Researcher: Which surface of the target does this nanobody cover? The target is a response regulator receiver domain-containing protein from Oxalobacteraceae.

Target sequence: MPTSSPRVLVVDDDCDVADFLTEALGLHGIQACCAYGGAEALQLVREFRPDALLLDLAMLNIDGFDVASAVRATGEVPYLVALSSCNAPATRARTLAAGFNAHLAKPASIDTIVSTLRSRPLPA

Starting nanobody: QVQLVESGGGLVQAEGSLRLSCLVSGDISDIYLLGWYRQAPGKQREFVARISLSGVTTYADSVRGRFTISKDNSKKTLYLQMGSLQPEDTAVYYCRLSNIGSYWGQGTQVTVSS

Backbone model:
Amino acid sequence: MPTSSPRVLVVDDDCDVADFLTEALGLHGIQACCAYGGAEALQLVREFRPDALLLDLAMLNIDGFDVASAVRATGEVPYLVALSSCNAPATRARTLAAGFNAHLAKPASIDTIVSTLRSRPLPA
Amino acid sequence: QVQLVESGGGLVQAEGSLRLSCLVSGDISDIYLLGWYRQAPGKQREFVARISLSGVTTYADSVRGRFTISKDNSKKTLYLQMGSLQPEDTAVYYCRLSNIGSYWGQGTQVTVSS
């Protein structure tokens, strides 16, 4: 199965973290753009058409679970990677139940994030 | 494990200059962004400046042209050169290190008198 670099939407309402991740992914050859909150993320899912979302769970107003729910409601199936400051089994179970494909605890290394994105199953 | 220690704050007259420093120490294993934020009394913490991974600088509109951010990787030190200071620049200035997480210093007070 060929490995391909996804088009990734980074979503985090912390602008410095979002910008860091977007630039760091670009340095690893992954095309990325970012959204600084859930509302912008939902707009960019339609415009950028990402293969994957790197999605912070703890955002104000529209959080990462809200974004995941809205994305799945459109019928689109991008690969959803949750970023969480909590690595408790209950939090991981909640992300999987909400339709996320992977859960990474902060601070995950950039190499781990890249590996997770590149290991995503390709659509049928 | 990461520590950020700001210094260089103080009292300065309007139109004056200050240079803030932020010493980065601890176990930092990955690449990261460095930047400055500030918080005036009764206001939310606001962005001042940052340096991207590629070295591109970004400034808040309120400080563009007056402040210069720079870093010295050999000294693990981030700088903010502040010129043409005005009373509105009075705030506690915070150094921030950002990667997948974020880290803050304790801040250094800058007071600009008229």
């Amino acid at each position: 199965m060929p490995t391909s670099s996804p088009r990734v939407l980074v979503v985090d309402d912390d602008c410095d973290v979002a910008d860091f991740l977007t630039e760091a992914l670009g340095l690893h050859g992954i095309q990325a753009c970012c959204a600084y909150g859930g509302a912008e993320a939902l707009q960019l899912v339609r415009e950028f058409r990402p293969d994957a979302l790197l999605l912070d769970l703890a955002m104000l107003n529209i959080d990462g679970f809200d974004v995941a729910s809205a994305v799945r409601a459109t019928g689109e199936v991008p690969y959803l990677v949750a970023l969480s400051s909590c690595n408790a089994p209950a939090t991981r179970a909640r992300t999987l139940a909400a339709g996320f494909n992977a859960h990474l605890a902060k601070p995950a290394s950039i190499d781990t994030i890249v590996s997770t994105l590149r290991s995503r199953p390709l659509p049928a | 494990q990461v520590q950020l220690v700001e210094s260089g704050g103080g009292l300065v007259q309007a139109e004056g200059s200050l240079r803030l420093s932020c010493l980065v120490s601890g176990d930092i294993s990955d690449i990261y962004l460095l930047g400055w934020y500030r918080q005036a009394p009764g206001k939310q913490r606001e962005f001042v400046a940052r340096i991207s991974l590629s070295g591109v600088t970004t400034y808040a509109d309120s400080v563009r042209g007056r402040f210069t951010i720079s870093k010295d990787n050999s000294k693990k030190t981030l700088y903010l050169q502040m010129g043409s200071l005005q009373p509105e620049d009075t705030a506690v200035y915070y150094c921030r290190l950002s990667n997948i997480g974020s880290y803050w210093g304790q801040g250094t007070q800058v007071t600009v008198s008229s």

Modeller: It covers a helical face of acidic and hydrophobic side chains, plus neighbouring loops. Every structure and binding effect discussed here is computed rather than measured. Numbering is sequential along each chain, not by an antibody scheme.

Researcher: Is S102T, in the binder's CDR3, likely to harm binding?

Modeller: Yes, it is predicted to. S102 has no stable target contact, yet with threonine there is no reliable bound structure. The contacts don't explain why. Serine stays.

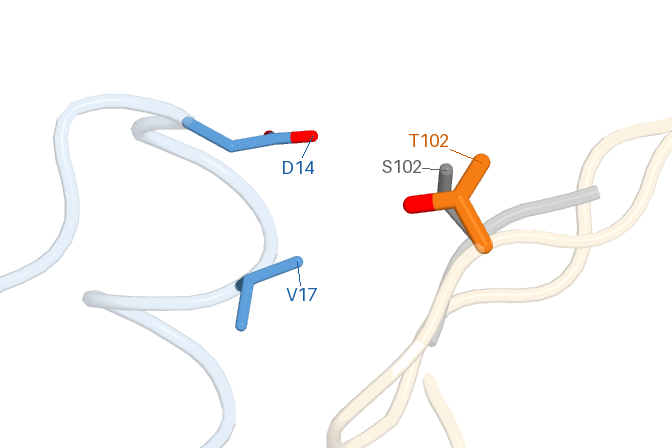
S102T near target D14 and V17, with the old side chain gray, the new one orange and target residues blue. Throughout, dashed lines are the polar contacts of just the one model drawn; the text counts only contacts that most of the models share.

Researcher: My colleague thinks the mutant with L33Y, S54W and R96N binds more poorly than the start. Is that so?

Modeller: The prediction agrees, and the mutant is dropped. Framework L33 lies against target D16, D19 and F20, CDR2's S54 hydrogen-bonds to target E23, and CDR3's R96 forms salt bridges with target D14 and D16. The mutant cannot be placed with confidence, and no single replacement can be blamed.

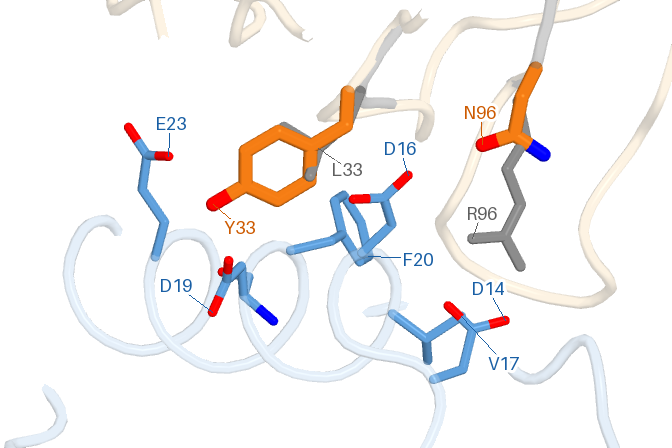
L33Y and R96N laid onto the earlier pose, with target D14, D16, D19 and F20.

Researcher: How do Y32L, L53A and G101L together change affinity?

Modeller: They are expected to lower it, so the start stands. CDR1's Y32 grazes target F20, CDR3's G101 grazes target V17, and CDR2's L53 rests on target F20, E23 and A24. No dependable complex emerges. Alanine may sacrifice that packing, but its effect isn't isolated.

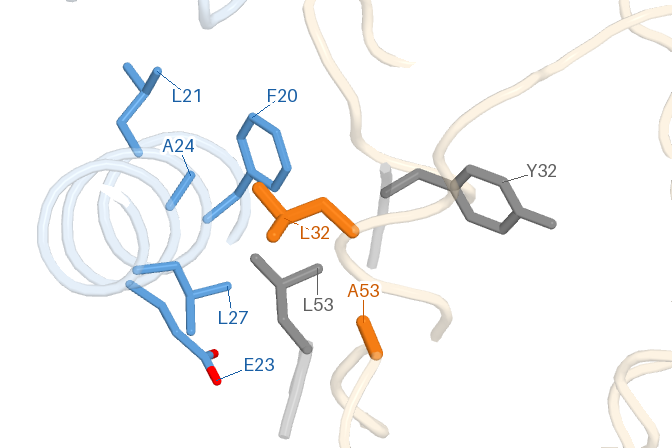
L53A and Y32L laid onto the earlier pose, with target F20, E23 and A24.

Researcher: Predict the direction in which I31E shifts affinity.

Modeller: Upward, by a large predicted margin, making this the best design so far. In CDR1, glutamate lies against target F20 as isoleucine does. Binder S52 gains a hydrogen bond to target E23, while binder L33, Y37 and I100 lose some packing. The binder may settle differently, though the local contact doesn't explain so large a gain.

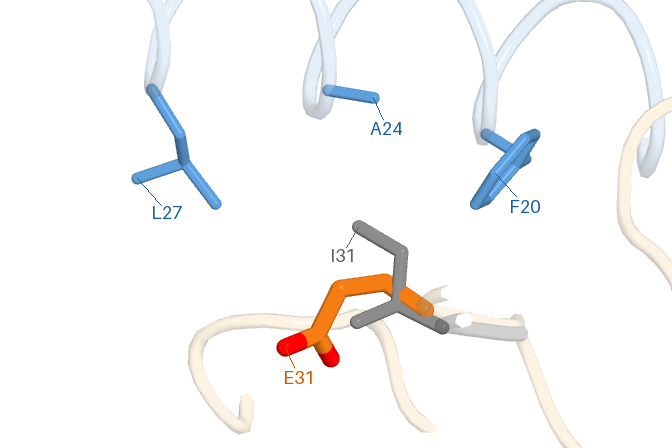
I31E with target F20, A24 and L27.

Researcher: What does adding S54L do to affinity?

Modeller: It raises predicted affinity and is carried forward with E31. This CDR2 position gives up its side-chain hydrogen bond to target E23 but keeps the backbone one, and leucine packs against target E23 and L27. Binder L33 loses contact with target F20. The added nonpolar packing plausibly outweighs those losses.

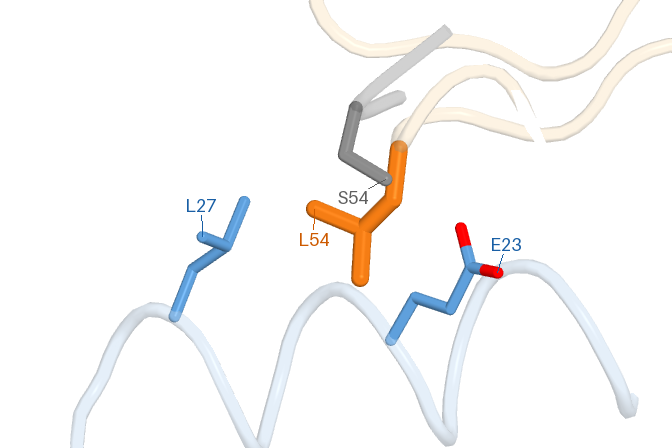
S54L with target E23 and L27.

Researcher: In the model, does G101I tighten or loosen the complex?

Modeller: It tightens the modelled complex, and joins E31 and L54 in the best design so far. Glycine only brushes target V17, whereas isoleucine reaches from CDR3 to target K106, perhaps using the lysine's hydrocarbon stem. Binder S102 also gains a hydrogen bond to target D14.

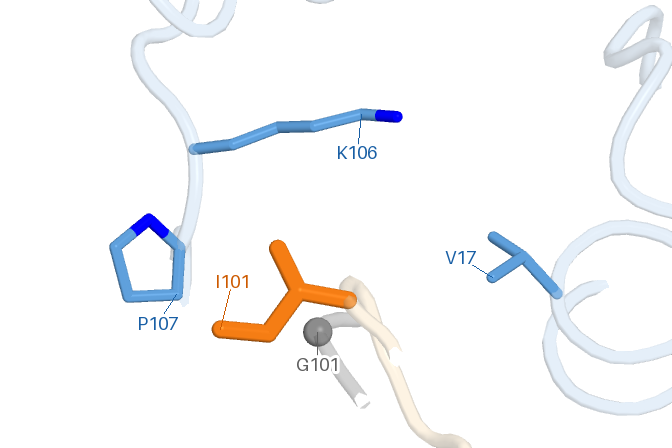
G101I with target V17, K106 and P107.

Researcher: Is R96N alone likely to harm binding?

Modeller: Yes, the predicted harm is large, so arginine stays. Its salt bridges to target D14 and D16 give way to a glancing contact with D16, and binder L54 loses its hold on target E23. These aspartates appear to need a positive partner.

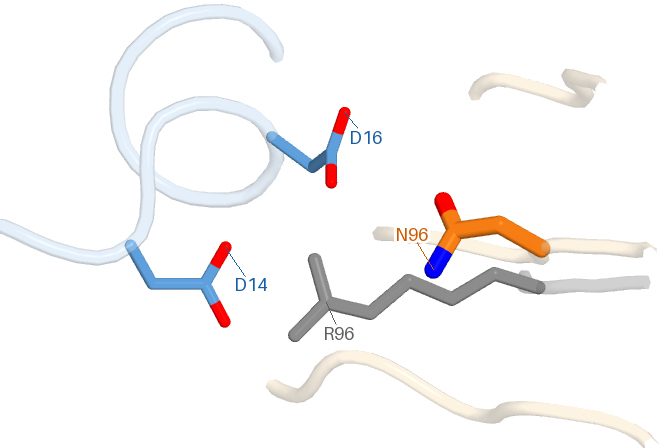
R96N with target D14 and D16.

Researcher: My colleague expects I101M to bind more poorly than the best design so far. Your opinion?

Modeller: No, predicted binding is comparable, and isoleucine is kept. Methionine preserves the packing on target K106 and adds target P107 without clear benefit. Either hydrophobic side chain seems to serve.

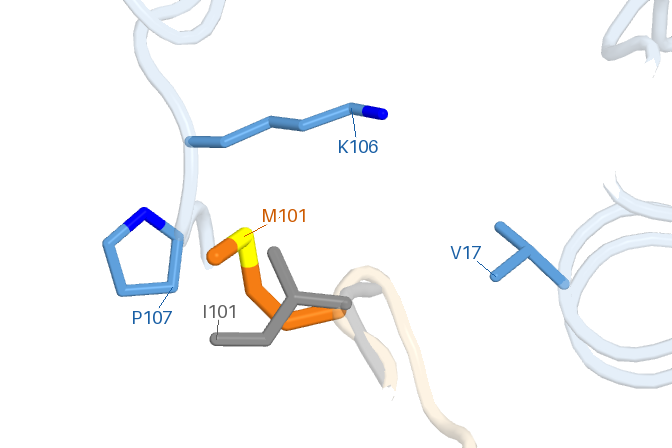
I101M with target V17, K106 and P107.

Researcher: How does S52P change affinity?

Modeller: It lowers predicted affinity sharply and is discarded. This CDR2 serine hydrogen-bonds to target E23, which proline hardly reaches. Binder L54 also stops packing on that glutamate, and new contacts from binder L33 and I100 don't compensate. Proline lacks the hydroxyl and may also distort the loop.

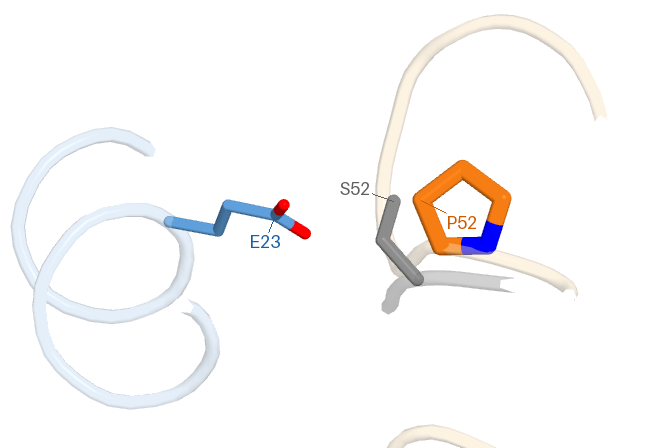
S52P with target E23.

Researcher: Which way does L53W shift affinity?

Modeller: Steeply downward in the prediction, so leucine remains. Both side chains contact target F20, E23, A24 and L27, but with tryptophan, binder positions 53 and 54 lose their backbone hydrogen bonds to target E23. The bulky ring probably displaces CDR2.

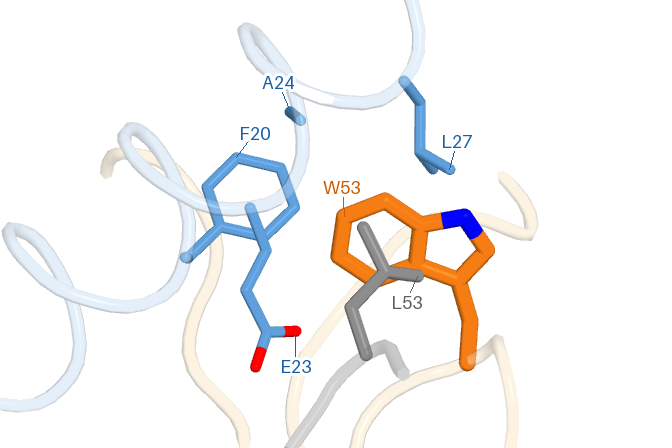
L53W with target F20, E23, A24 and L27.

Researcher: What does N99A do to affinity?

Modeller: Nothing meaningful; computed affinity holds steady, and asparagine is retained. Either residue at this CDR3 position lies against target F20, so the amide seems dispensable. Binder S102 loses its hydrogen bond to target D14 at no evident cost.

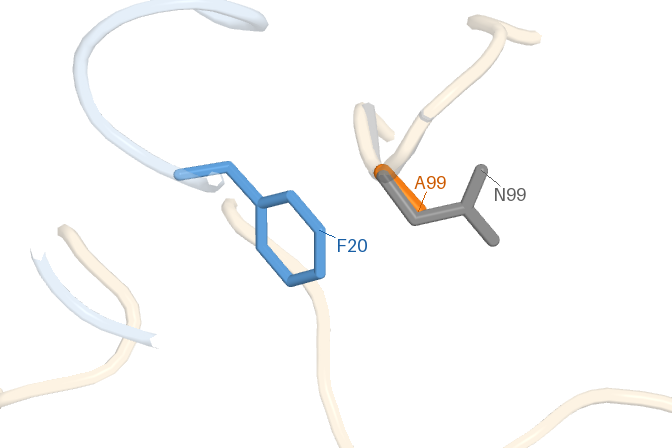
N99A with target F20.

Researcher: Do E31R, R50M and L54T together tighten or loosen the complex?

Modeller: They greatly loosen the modelled complex, and none is kept. Beforehand, binder E31 skims target F20, CDR2's R50 forms salt bridges with target D16 and D19, and binder L54 rests on target E23 and L27. Afterwards, no trustworthy arrangement appears. Losing the salt bridges could matter, but so could the other replacements.

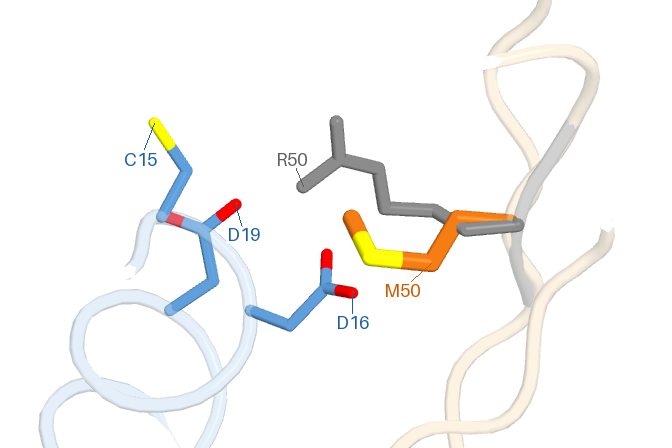
R50M laid onto the earlier pose, with target C15, D16 and D19.

Researcher: Are L33V, L54N and S98V together likely to be harmful?

Modeller: Yes, predicted binding is far weaker, so they are set aside. Binder position 33 shifts from target D16 to F20. Binder N54 loses target L27 and scarcely meets E23. In CDR3, V98 keeps serine's contact with target D16 and adds V17 and F20. Binder R50 also loses its salt bridge to target D19. The individual effects can't be separated.

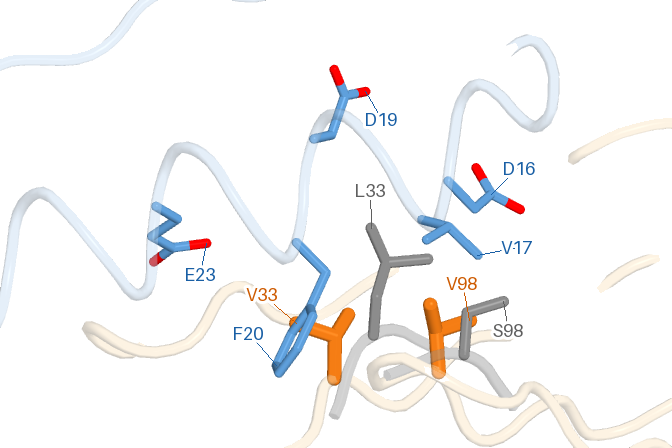
S98V and L33V with target D16, V17, D19 and F20.

Researcher: Does S98R bind more poorly than the best design so far, as my colleague suspects?

Modeller: Yes, far more poorly by prediction, and it is dropped. Binder S98 sits against target D16, while the arginine mutant has no convincing bound position. A positive charge might seem suited to aspartate, but there may be too little room.

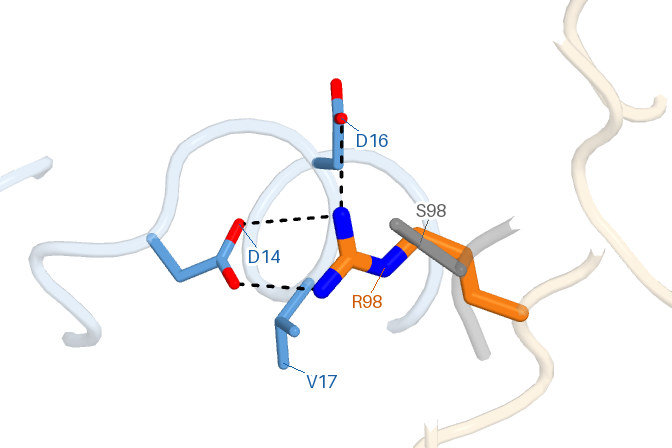
S98R with target D14, D16 and V17.

Researcher: How does S98M change affinity?

Modeller: It is predicted to lower it greatly, so serine stays against target D16. Again the complex is uncertain. Methionine is uncharged, which suggests that size is the problem it shares with arginine.

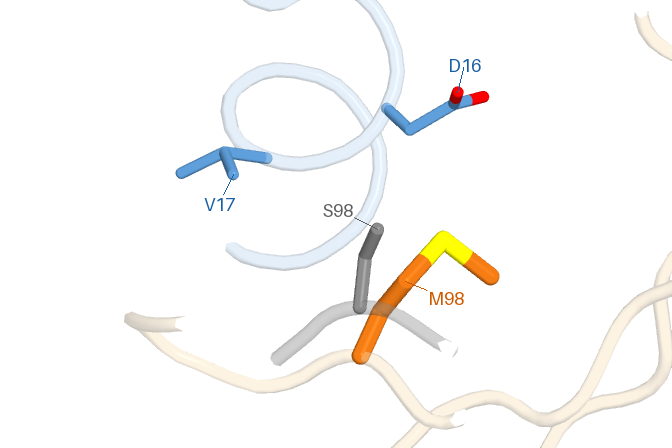
S98M with target D16 and V17.

Researcher: Predict the direction of the affinity shift for V56R, R96M and N99I together.

Modeller: Downward, with a large expected drop, and none is adopted. CDR2's V56 only brushes target E23, binder R96 pairs with target D14 and D16, and binder N99 contacts target F20. The mutant has no reliable placement. Losing the charge at 96 would fit R96N, though this mutant doesn't isolate it.

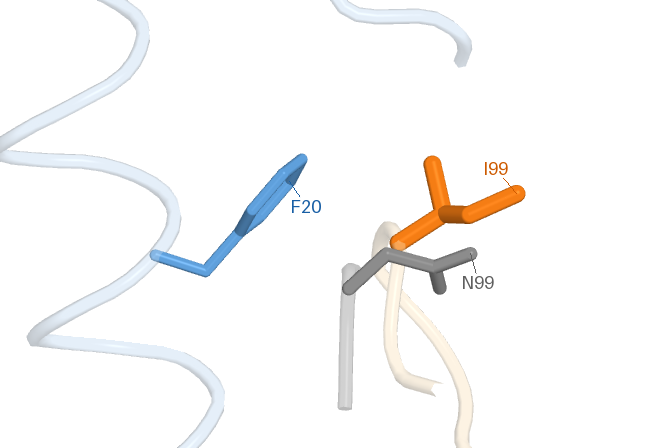
N99I with target F20.

Researcher: What does R50V do to affinity?

Modeller: It lowers computed affinity severely, so arginine is kept. Valine cannot make arginine's salt bridges to target D16 and D19, and no credible complex remains. This position probably needs both reach and positive charge.

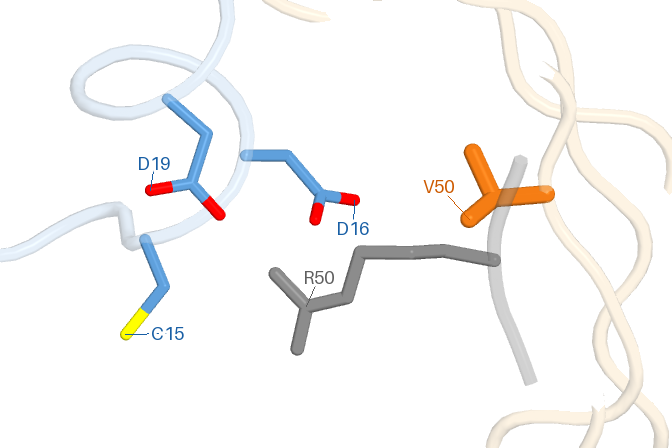
R50V with target C15, D16 and D19.

Researcher: Do V56R, R96K and I100V together tighten or loosen the complex?

Modeller: They tighten the modelled complex, and all are kept. Binder R56 turns a marginal contact with target E23 into a salt bridge. Binder K96 preserves the bridges to target D14 and D16 and also packs against D16. In CDR3, I100 touches target L21, K106, P107, I110 and I113, whereas valine keeps only K106. The new charge pair may drive the gain, but no replacement can be credited alone.

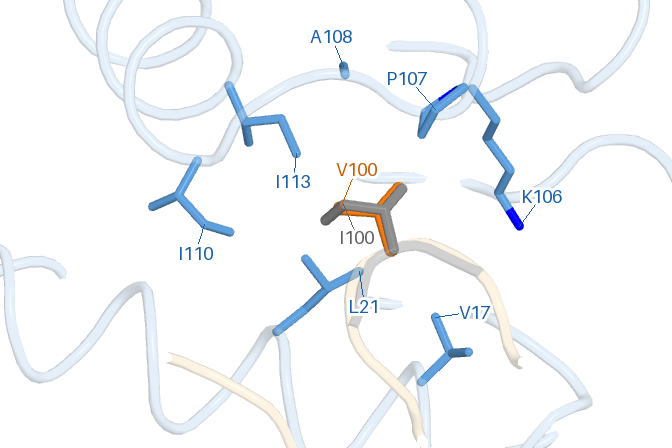
I100V with target L21, K106, P107, I110 and I113.

Researcher: Which design is best overall?

Modeller: The one carrying I31E, S54L, V56R, R96K, I100V and G101I. It is predicted to bind far better than the start, with a confidently modelled interface.

Final sequence: QVQLVESGGGLVQAEGSLRLSCLVSGDISDEYLLGWYRQAPGKQREFVARISLLGRTTYADSVRGRFTISKDNSKKTLYLQMGSLQPEDTAVYYCKLSNVISYWGQGTQVTVSS

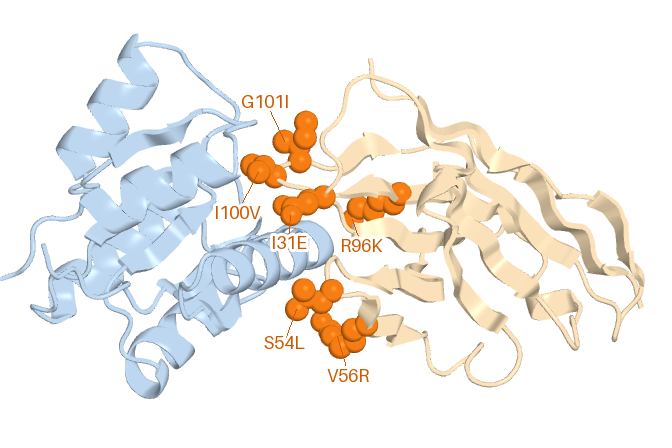
The final complex, with the target pale blue, the binder pale orange and side chains that differ from the start as orange spheres.

Researcher: What does this target want from a binder?

Modeller: The predictions favor long, positive side chains at binder positions 50 and 96, facing the acidic patch around target D16. Around target E23, they favor serine at binder position 52 and leucines at 53 and 54, which combine backbone hydrogen bonds with packing on the helix. Arginine at 56 fits there too, though its support comes only from a combined mutant. They also favor glutamate at binder position 31, for unclear reasons, and a hydrophobic residue at 101 against target K106.

On the binder, they argue against removing the charge at 50 or 96, and against proline at 52, tryptophan at 53, long side chains at 98 and, at least in the starting design, threonine at 102.